Engineer: The target is a bacterial SiaC family regulatory phosphoprotein domain-containing protein, with this sequence: METIIREDTPKTPFVRLDGEKGFVEIKGRSIPENSVDFYKPLIDWIDQYAKSPQENTVINIQLEYFNTSSSKCILDIFKKLELLHKKGHKVQVNWYYEEDDEDMFEAGEDYQSIINLPFKMIEMEE

The starting nanobody, numbered sequentially along its chain, is: QVQLVESGGGLVQAGGSLRLSCAASGSSISDYVMGWYRQAPGKQRELVAVIFDEDMKAYADSVEGRSTISSDNAKNTVYLQLSSLKPEDTAVYYCNAAPQDSTSPLRADRYWGQGTQVTVSS

Modelled complex:
């Protein structure tokens, strides 16, 4: 399965999709003008990955901030990974937040409360 | 700017049901992602349910299968139906509105109501 790398912009995050390692990374800022269009290739990639997933899948979310439309797309990604977890594949969410960022911390806790996946909440040093 | 007023709380026996309402004014609820949170004494506030649209809703594990979030745009009101209530559901329930198209990097402005008390007796 092809590895996909998308460089970050001021409004969109860096993305790494690595099917051989079972690794997904979303890093930076997510305030795209069209969140559906931005996230659709990631969601399609996850659908393809789910056909022959690795035993272990790790997703790193390291967002400085994201808008509400992105939050819907991120939830959809987590729901697809939740299906893998329910089928017995190991999935780990690493949710990064800066020490003073209450909004990112609360967002991670909100996702953790509605998605049955292991979350590791990781505080970053400033 | 939206203003939110919750109602429908009260004292109920375990196993009972309540319908909470969140009436909005100043803006249409269709411009927001609407949610319900709750806070029990001595605990942190937690998400209960969120509605992005009629096709995309999510519920906390603690209330899944026992709750329904819905909206009525004509009445500018969001509802939370709670059933099979347990003493653990005792909390102040808050309505929350987050703008759908926020591009502010500092924060998505979130609007909160004053809350409505739900008390479940055994």
């Amino acid at each position: 399965m092809e590895t996909i790398i998308r460089e970050d912009t001021p409004k969109t995050p860096f993305v790494r999709l690595d099917g051989e390692k079972g690794f997904v990374e979303i890093k930076g800022r997510s305030i795209p003008e069209n969140s559906v269009d931005f996230y659709k290739p990631l969601i399609d990639w996850i659908d393809q990955y789910a056909k022959s997933p690795q035993e272990n899948t790790v997703i790193n979310i390291q967002l400085e901030y994201f808008n509400t439309s992105s939050s819907k797309c991120i939830l959809d990604i987590f729901k697809k990974l939740e299906l893998l977890h329910k089928k017995g594949h190991k999935v780990q969410v690493n949710w990064y937040y800066e020490e003073d960022d209450e909004d990112m911390f609360e967002a991670g806790e909100d996702y953790q409360s509605i998605i049955n996946l292991p979350f590791k909440m990781i505080e970053m040093e400033e | 700017q939206v203003q939110l007023v919750e109602s429908g709380g009260g004292l109920v026996q375990a196993g009972g049901s309540l319908r909470l309402s969140c009436a909005a004014s100043g803006s249409s609820i269709s411009d927001y992602v609407m949610g319900w949170y709750r806070q029990a004494p001595g605990k942190q506030r937690e998400l209960v349910a969120v509605i992005f649209d009629e096709d995309m809703k999510a519920y906390a594990d603690s209330v899944e299968g026992r709750s329904t979030i819905s909206s009525d745009n004509a009445k500018n009101t969001v509802y939370l139906q709670l059933s099979s209530l347990k003493p653990e559901d005792t909390a102040v329930y808050y309505c929350n509105a987050a703008p759908q198209d926020s591009t502010s990097p500092l924060r998505a402005d979130r609007y909160w109501g004053q809350g409505t008390q739900v008390t479940v007796s055994s």

Analyst: All structures here are computed, and every effect on binding is judged from those models rather than measured.

Engineer: The first trial is D53Y, in the binder's CDR2. How does it fare?

Analyst: It is predicted to weaken binding. Binder D53 forms a salt bridge with target K72, whereas tyrosine only grazes that lysine and target S69. Giving up the charge pair is the likely cost, so the starting design remains the reference.

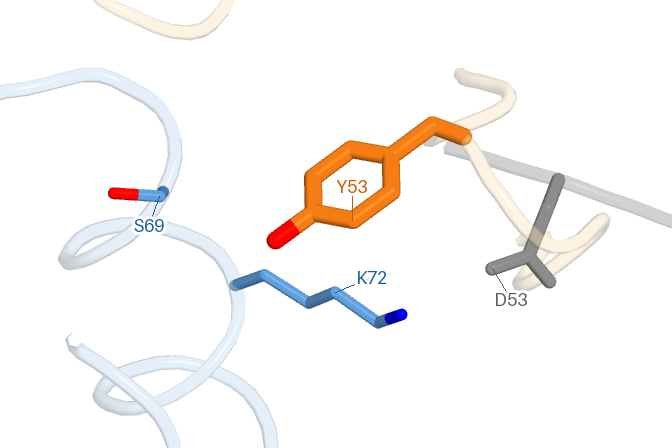
Close-up of D53Y beside target S69 and K72, with the old side chain in gray, the new one in orange and target residues in blue. Only one of the repeated predictions is pictured each time, with dashes for its possible hydrogen bonds; the text follows the consensus of the predictions, so the two can differ.

Engineer: What about K57D, in the same loop?

Analyst: It scores about level with the reference and is not kept. Lysine and aspartate alike only brush target K79. Reversing the charge might seem attractive near a lysine, but no salt bridge forms.

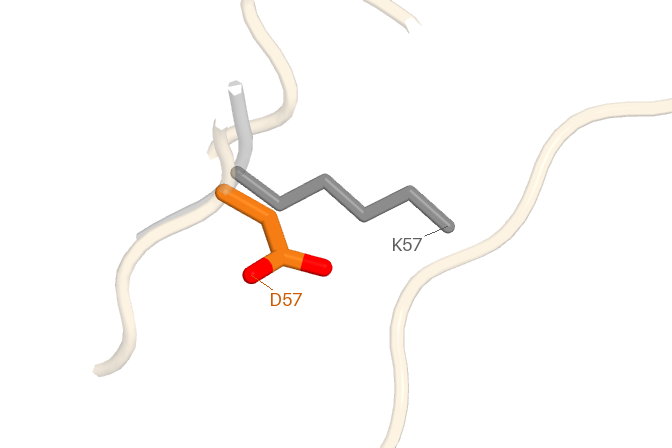
Close-up of K57D, with no target residue near enough to be drawn.

Engineer: And F52I, also in CDR2?

Analyst: That is predicted to impair binding severely. Binder F52 lies against S71, K72 and L75 on a target helix. With isoleucine, the complex cannot be modelled with confidence, so there are no new contacts to read. A shorter, branched side chain probably cannot cover the surface that the flat ring does.

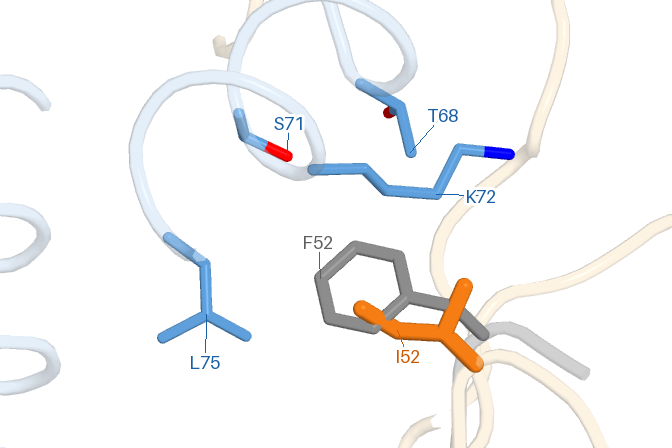
Close-up of F52I with target T68, S71, K72 and L75.

Engineer: What happens with D53R/Y59F, both in CDR2?

Analyst: The pair scores below the reference. Binder R53 loses the salt bridge to target K72 and finds no lasting partner, while position 59 skims target S113 and I114 with either ring. Binder R110 gains a salt bridge to target D110, evidently without making up the loss. The changes are not separated, but together with D53Y this suggests that target K72 prefers an acidic neighbor.

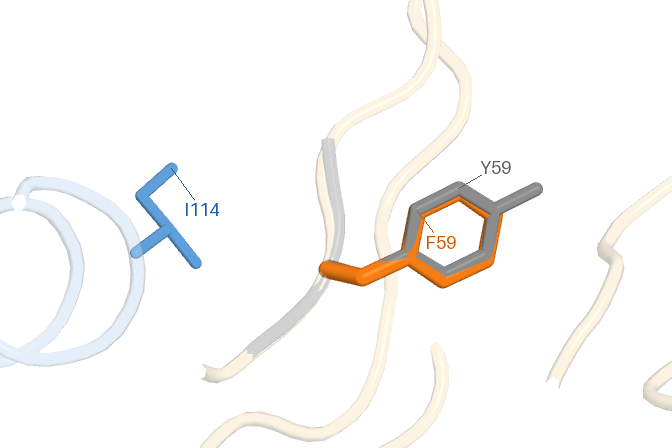
Close-up of Y59F with target I114.

Engineer: Moving to CDR3, what does L106V do?

Analyst: Predicted binding is essentially unchanged, and the reference stays. Binder L106 has no consistent contact, while valine rests against target F66 and makes a backbone-to-backbone hydrogen bond with it. The contacts don't explain why this brings no gain.

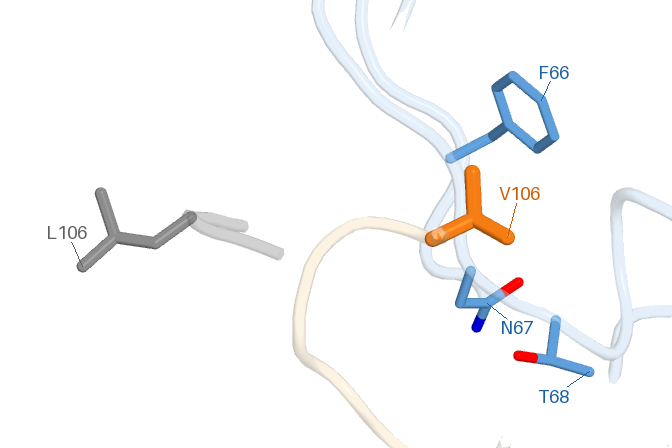
Close-up of L106V with target F66, N67 and T68, the old binder overlaid on the new pose.

Engineer: How about F52M/P105W, spanning CDR2 and CDR3?

Analyst: Together they are computed to be highly unfavorable. Binder M52 keeps contact with target K72 and L75 but loses S71, and W105 gives up the proline's packing on target Y65 without settling elsewhere. Binder Q100 gains a hydrogen bond to target K72, while D53 loses its salt bridge there. Losing the ring at 52 may matter, as F52I suggests, but either change could be responsible.

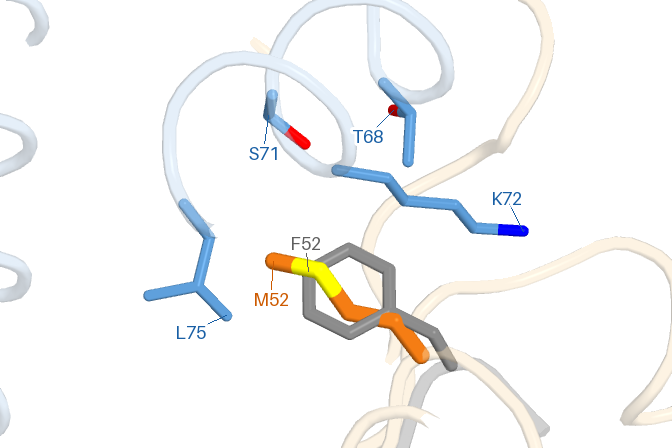
Close-up of F52M with target T68, S71, K72 and L75.

Engineer: What comes of S102T, in CDR3?

Analyst: It scores much the same as the reference and is set aside. Binder S102 lightly touches target N67, and threonine makes a hydrogen bond to it involving the backbone. Both side chains are small and carry a hydroxyl, which may make them nearly interchangeable here.

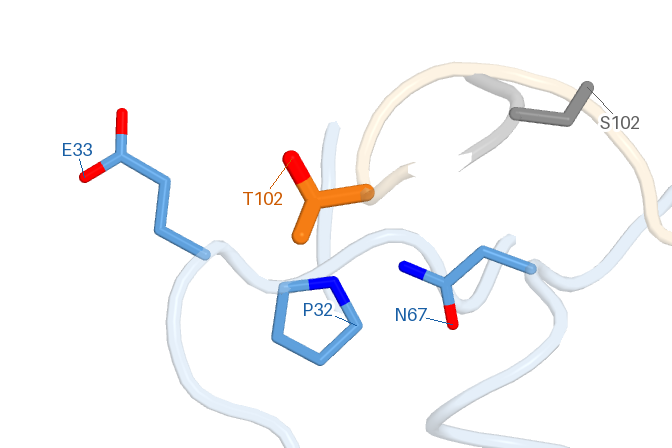
Close-up of S102T with target P32, E33 and N67, the old binder overlaid on the new pose.

Engineer: And next door, T103V?

Analyst: This is predicted to improve binding, and it becomes the reference. Binder T103 just reaches target I31, and valine lightly touches both I31 and N67. Replacing a hydroxyl with a methyl preserves the shape and may suit the nonpolar isoleucine, though such faint contacts hardly explain the gain.

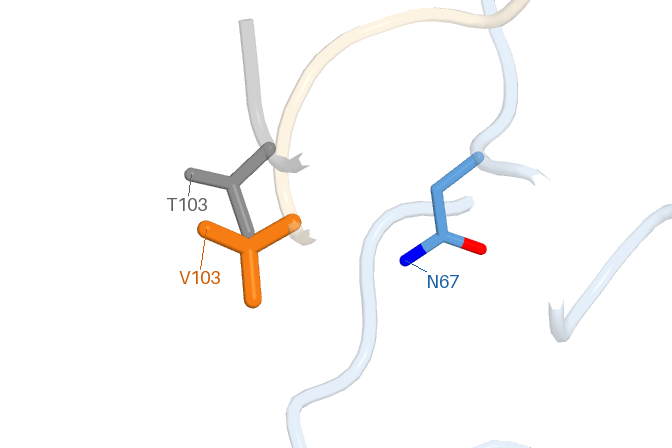
Close-up of T103V with target N67.

Engineer: On that background, what does F52Y/A98I do?

Analyst: The pair is predicted to strengthen binding, so both changes carry forward. In the reference, binder F52 sits against target K72 and L75. Tyrosine keeps those contacts, adds packing on S71 and hydrogen-bonds to that serine. Position 98, in CDR3, only grazes target T68 before and after.

Elsewhere, binder L47 and K57 gain backbone hydrogen bonds to target S113 and K79 respectively, and binder A58 meets target L75, while binder L106 leaves target F66. A ring with an added hydroxyl is an appealing explanation, but its share cannot be separated from that of A98I.

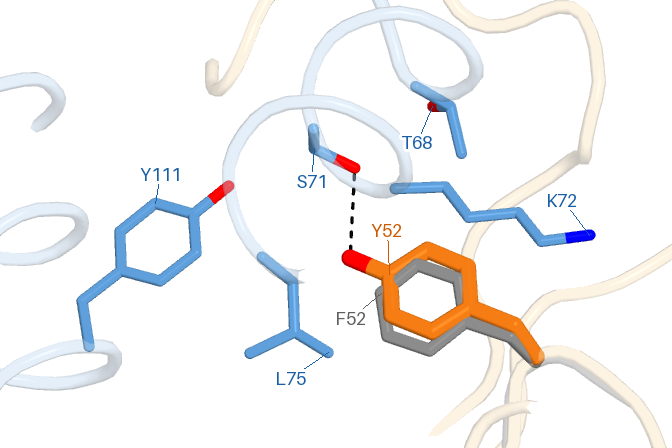
Close-up of F52Y with target T68, S71, K72, L75 and Y111.

Engineer: Next is V33R/L106F/R107G, across CDR1 and CDR3. What is the result?

Analyst: The combination is computed to be roughly neutral and is not adopted. Binder F106 spreads over target F66, D103, A107 and D110, where leucine lay against D103. However, R33 loosens the valine's contact with target T68, and G107 surrenders the arginine's salt bridge and packing with target E106, merely brushing D103. Binder R110 picks up a bridge to E106, and binder P105 settles on T68. The gains and losses may cancel.

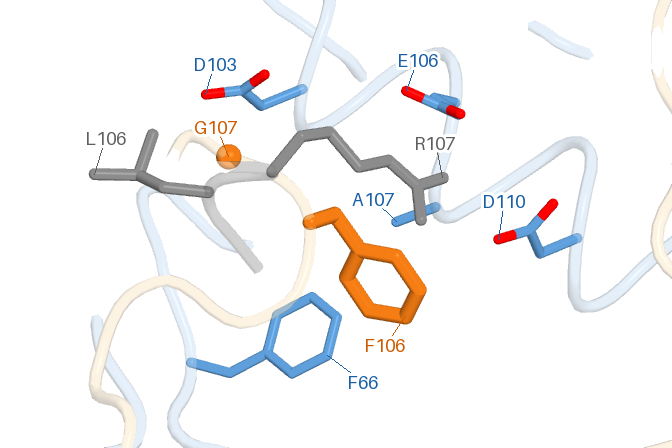
Close-up of L106F/R107G with target F66, D103, E106, A107 and D110.

Engineer: What about Y52Q/P99Y/R107H?

Analyst: It scores far below the reference, and no reliable pose emerges. The changes replace the binder's ring against target S71, K72 and L75, the proline whose backbone hydrogen-bonds to target T68, and the arginine paired with target E106. Losing the ring fits the earlier results at 52, but the blame cannot be divided.

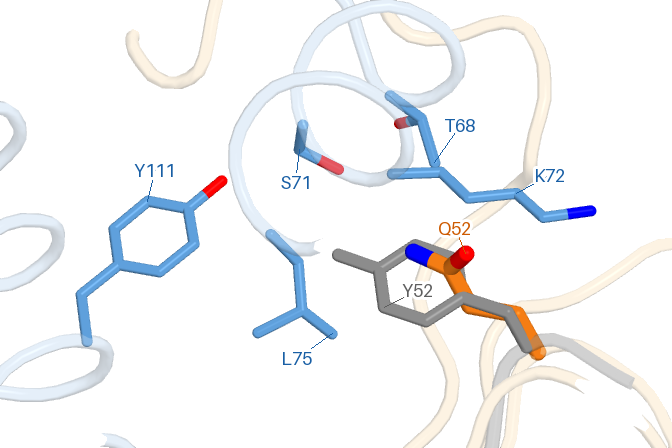
Close-up of Y52Q with target T68, S71, K72, L75 and Y111, the variant overlaid on the earlier design's pose.

Engineer: And Y52K/R107E/R110K?

Analyst: That set is predicted to diminish binding sharply, again with no trustworthy pose. In the reference, binder Y52 covers the helix around target K72, and binder R107 and R110 pair with target E106 and D110 respectively. If that arrangement held, K52 would face another lysine and E107 another glutamate. Repulsion is plausible, as is the missing ring, while R110K keeps its charge and cannot be judged separately.

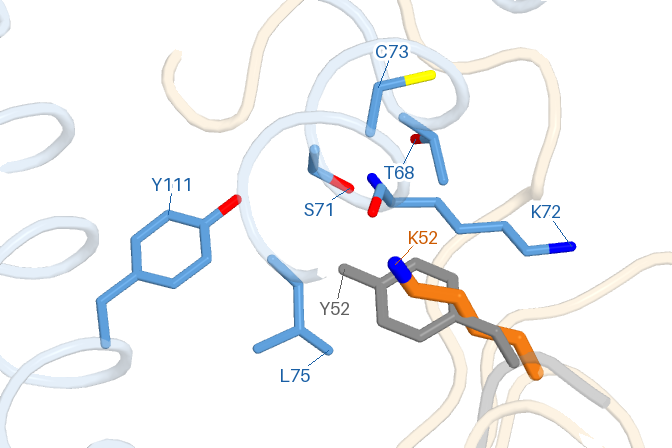
Close-up of Y52K with target T68, S71, K72, C73, L75 and Y111, the variant overlaid on the earlier design's pose.

Engineer: How does A58D do on its own, in CDR2?

Analyst: It is predicted to weaken binding greatly. Binder A58 nestles against target L75 and I114. Aspartate keeps I114 and forms a salt bridge with target K79, but loses L75. Binder L47 also loses its hydrogen bond to target S113 and its packing on I114, and binder M56 comes off target D76. A charge in this hydrophobic patch probably disturbs more than the new bridge repays.

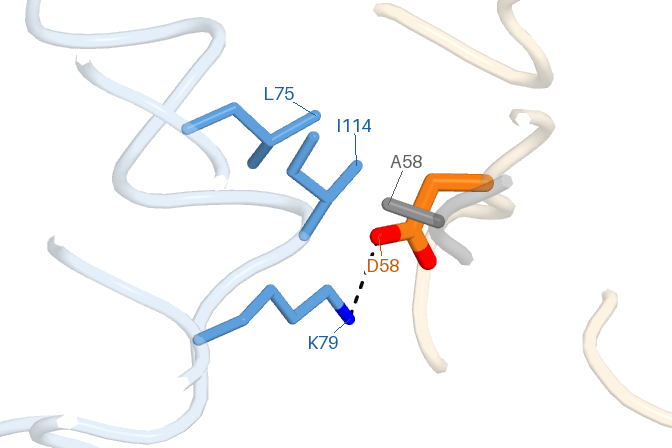
Close-up of A58D with target L75, K79 and I114.

Engineer: Back in CDR3, what about S102N?

Analyst: It makes little predicted difference, so the reference stands. Binder S102 now shares a backbone-to-backbone hydrogen bond with target T68, whereas asparagine only skims target N67. Binder L106 shifts from target D103 to F66. The loop seems able to accommodate another small polar residue here.

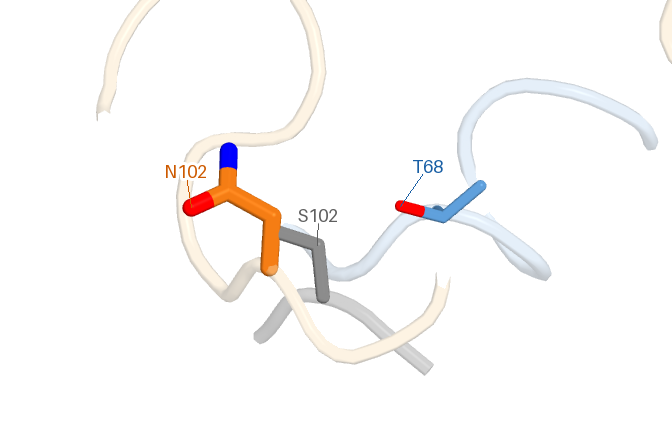
Close-up of S102N with target T68.

Engineer: What does Q100K/L106Q/R107H do, all within CDR3?

Analyst: It scores above the reference and takes its place. Binder position 100 only grazes target T68 and S69 either way. Q106 trades the leucine's contact with target D103 for packing on F66 and M104, plus a hydrogen bond to the F66 backbone. H107 gives up the arginine's bridge to target E106, instead hydrogen-bonding to target D101 and resting against D101 and D103.

Binder R45, in the framework, now pairs with target E106. Binder P105 moves from target F66 to T68, and binder V33 loses its packing on T68. Polar side chains may suit this mix of exposed backbone and acidic residues, although no single change can be credited.

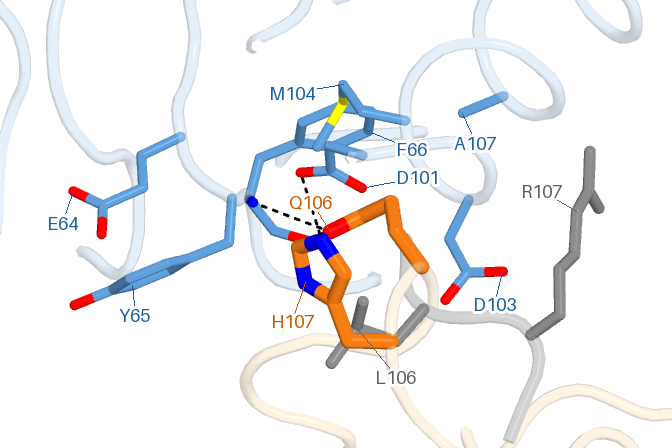
Close-up of L106Q/R107H with target E64, Y65, F66, D101, D103, M104 and A107, the old binder overlaid on the new pose.

Engineer: And V33P/S102H, in CDR1 and CDR3?

Analyst: They are computed to be strongly unfavorable and are dropped. Binder P33 sits closer against target T68 than valine does, but H102 loses the serine's backbone hydrogen bond to T68 and only brushes target D103 and M104. Binder V103 loses its packing on target I31 and its backbone bond to N67. The bridge from binder R45 to target E106 also goes, while binder D61 gains contact with target N116. The bulkier histidine may displace CDR3, or proline may distort CDR1.

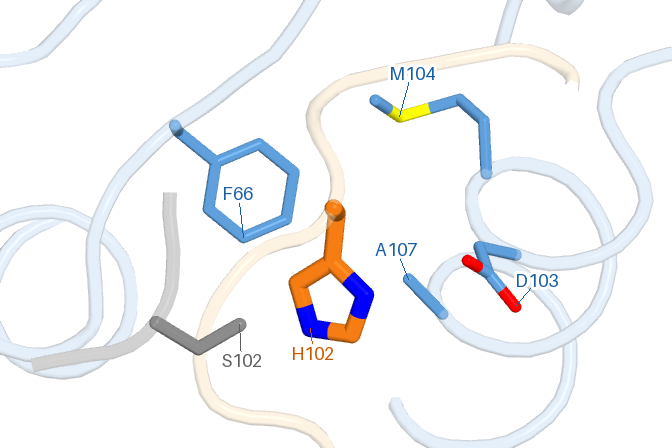
Close-up of S102H with target F66, D103, M104 and A107, the old binder overlaid on the new pose.

Engineer: Which design is best overall?

Analyst: The one carrying F52Y/A98I/Q100K/T103V/L106Q/R107H. It scores far above the start, and its predicted interface is confident. Its sequence is: QVQLVESGGGLVQAGGSLRLSCAASGSSISDYVMGWYRQAPGKQRELVAVIYDEDMKAYADSVEGRSTISSDNAKNTVYLQLSSLKPEDTAVYYCNAIPKDSVSPQHADRYWGQGTQVTVSS

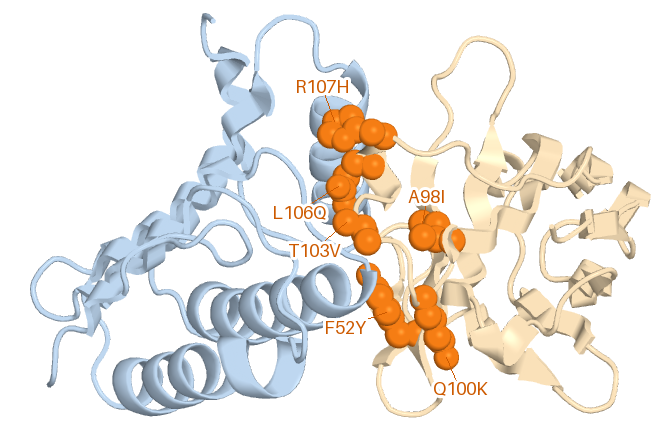
The whole final complex, with the target in pale blue, the binder in pale orange and side chains that differ from the start as orange spheres.

Engineer: So what does this target want from a binder?

Analyst: In CDR2, the predictions favor an aromatic ring at 52 against target S71, K72 and L75, with tyrosine also able to hydrogen-bond to S71. They favor an acid at 53 for target K72, and a small nonpolar residue at 58 beside target L75 and I114. Binder L47 and M56 extend that packing.

In CDR3, the best model has binder P99, S102 and V103 making backbone hydrogen bonds with target N67 or T68. Small polar residues are tolerated at 102, and valine is preferred to threonine at 103. Binder Q106 and H107, favored as part of a set, offer hydrogen bonds to the target's F66 backbone and to D101. The target's acidic E106 and D110 are met by binder Y37, R45 and R110.

The predictions argue against removing the ring at 52, replacing the acid at 53 or putting an acid at 58, and they suggest caution with proline at 33 combined with histidine at 102. A new salt bridge or hydrogen bond is no guarantee of better predicted binding, especially when the packing around it is lost.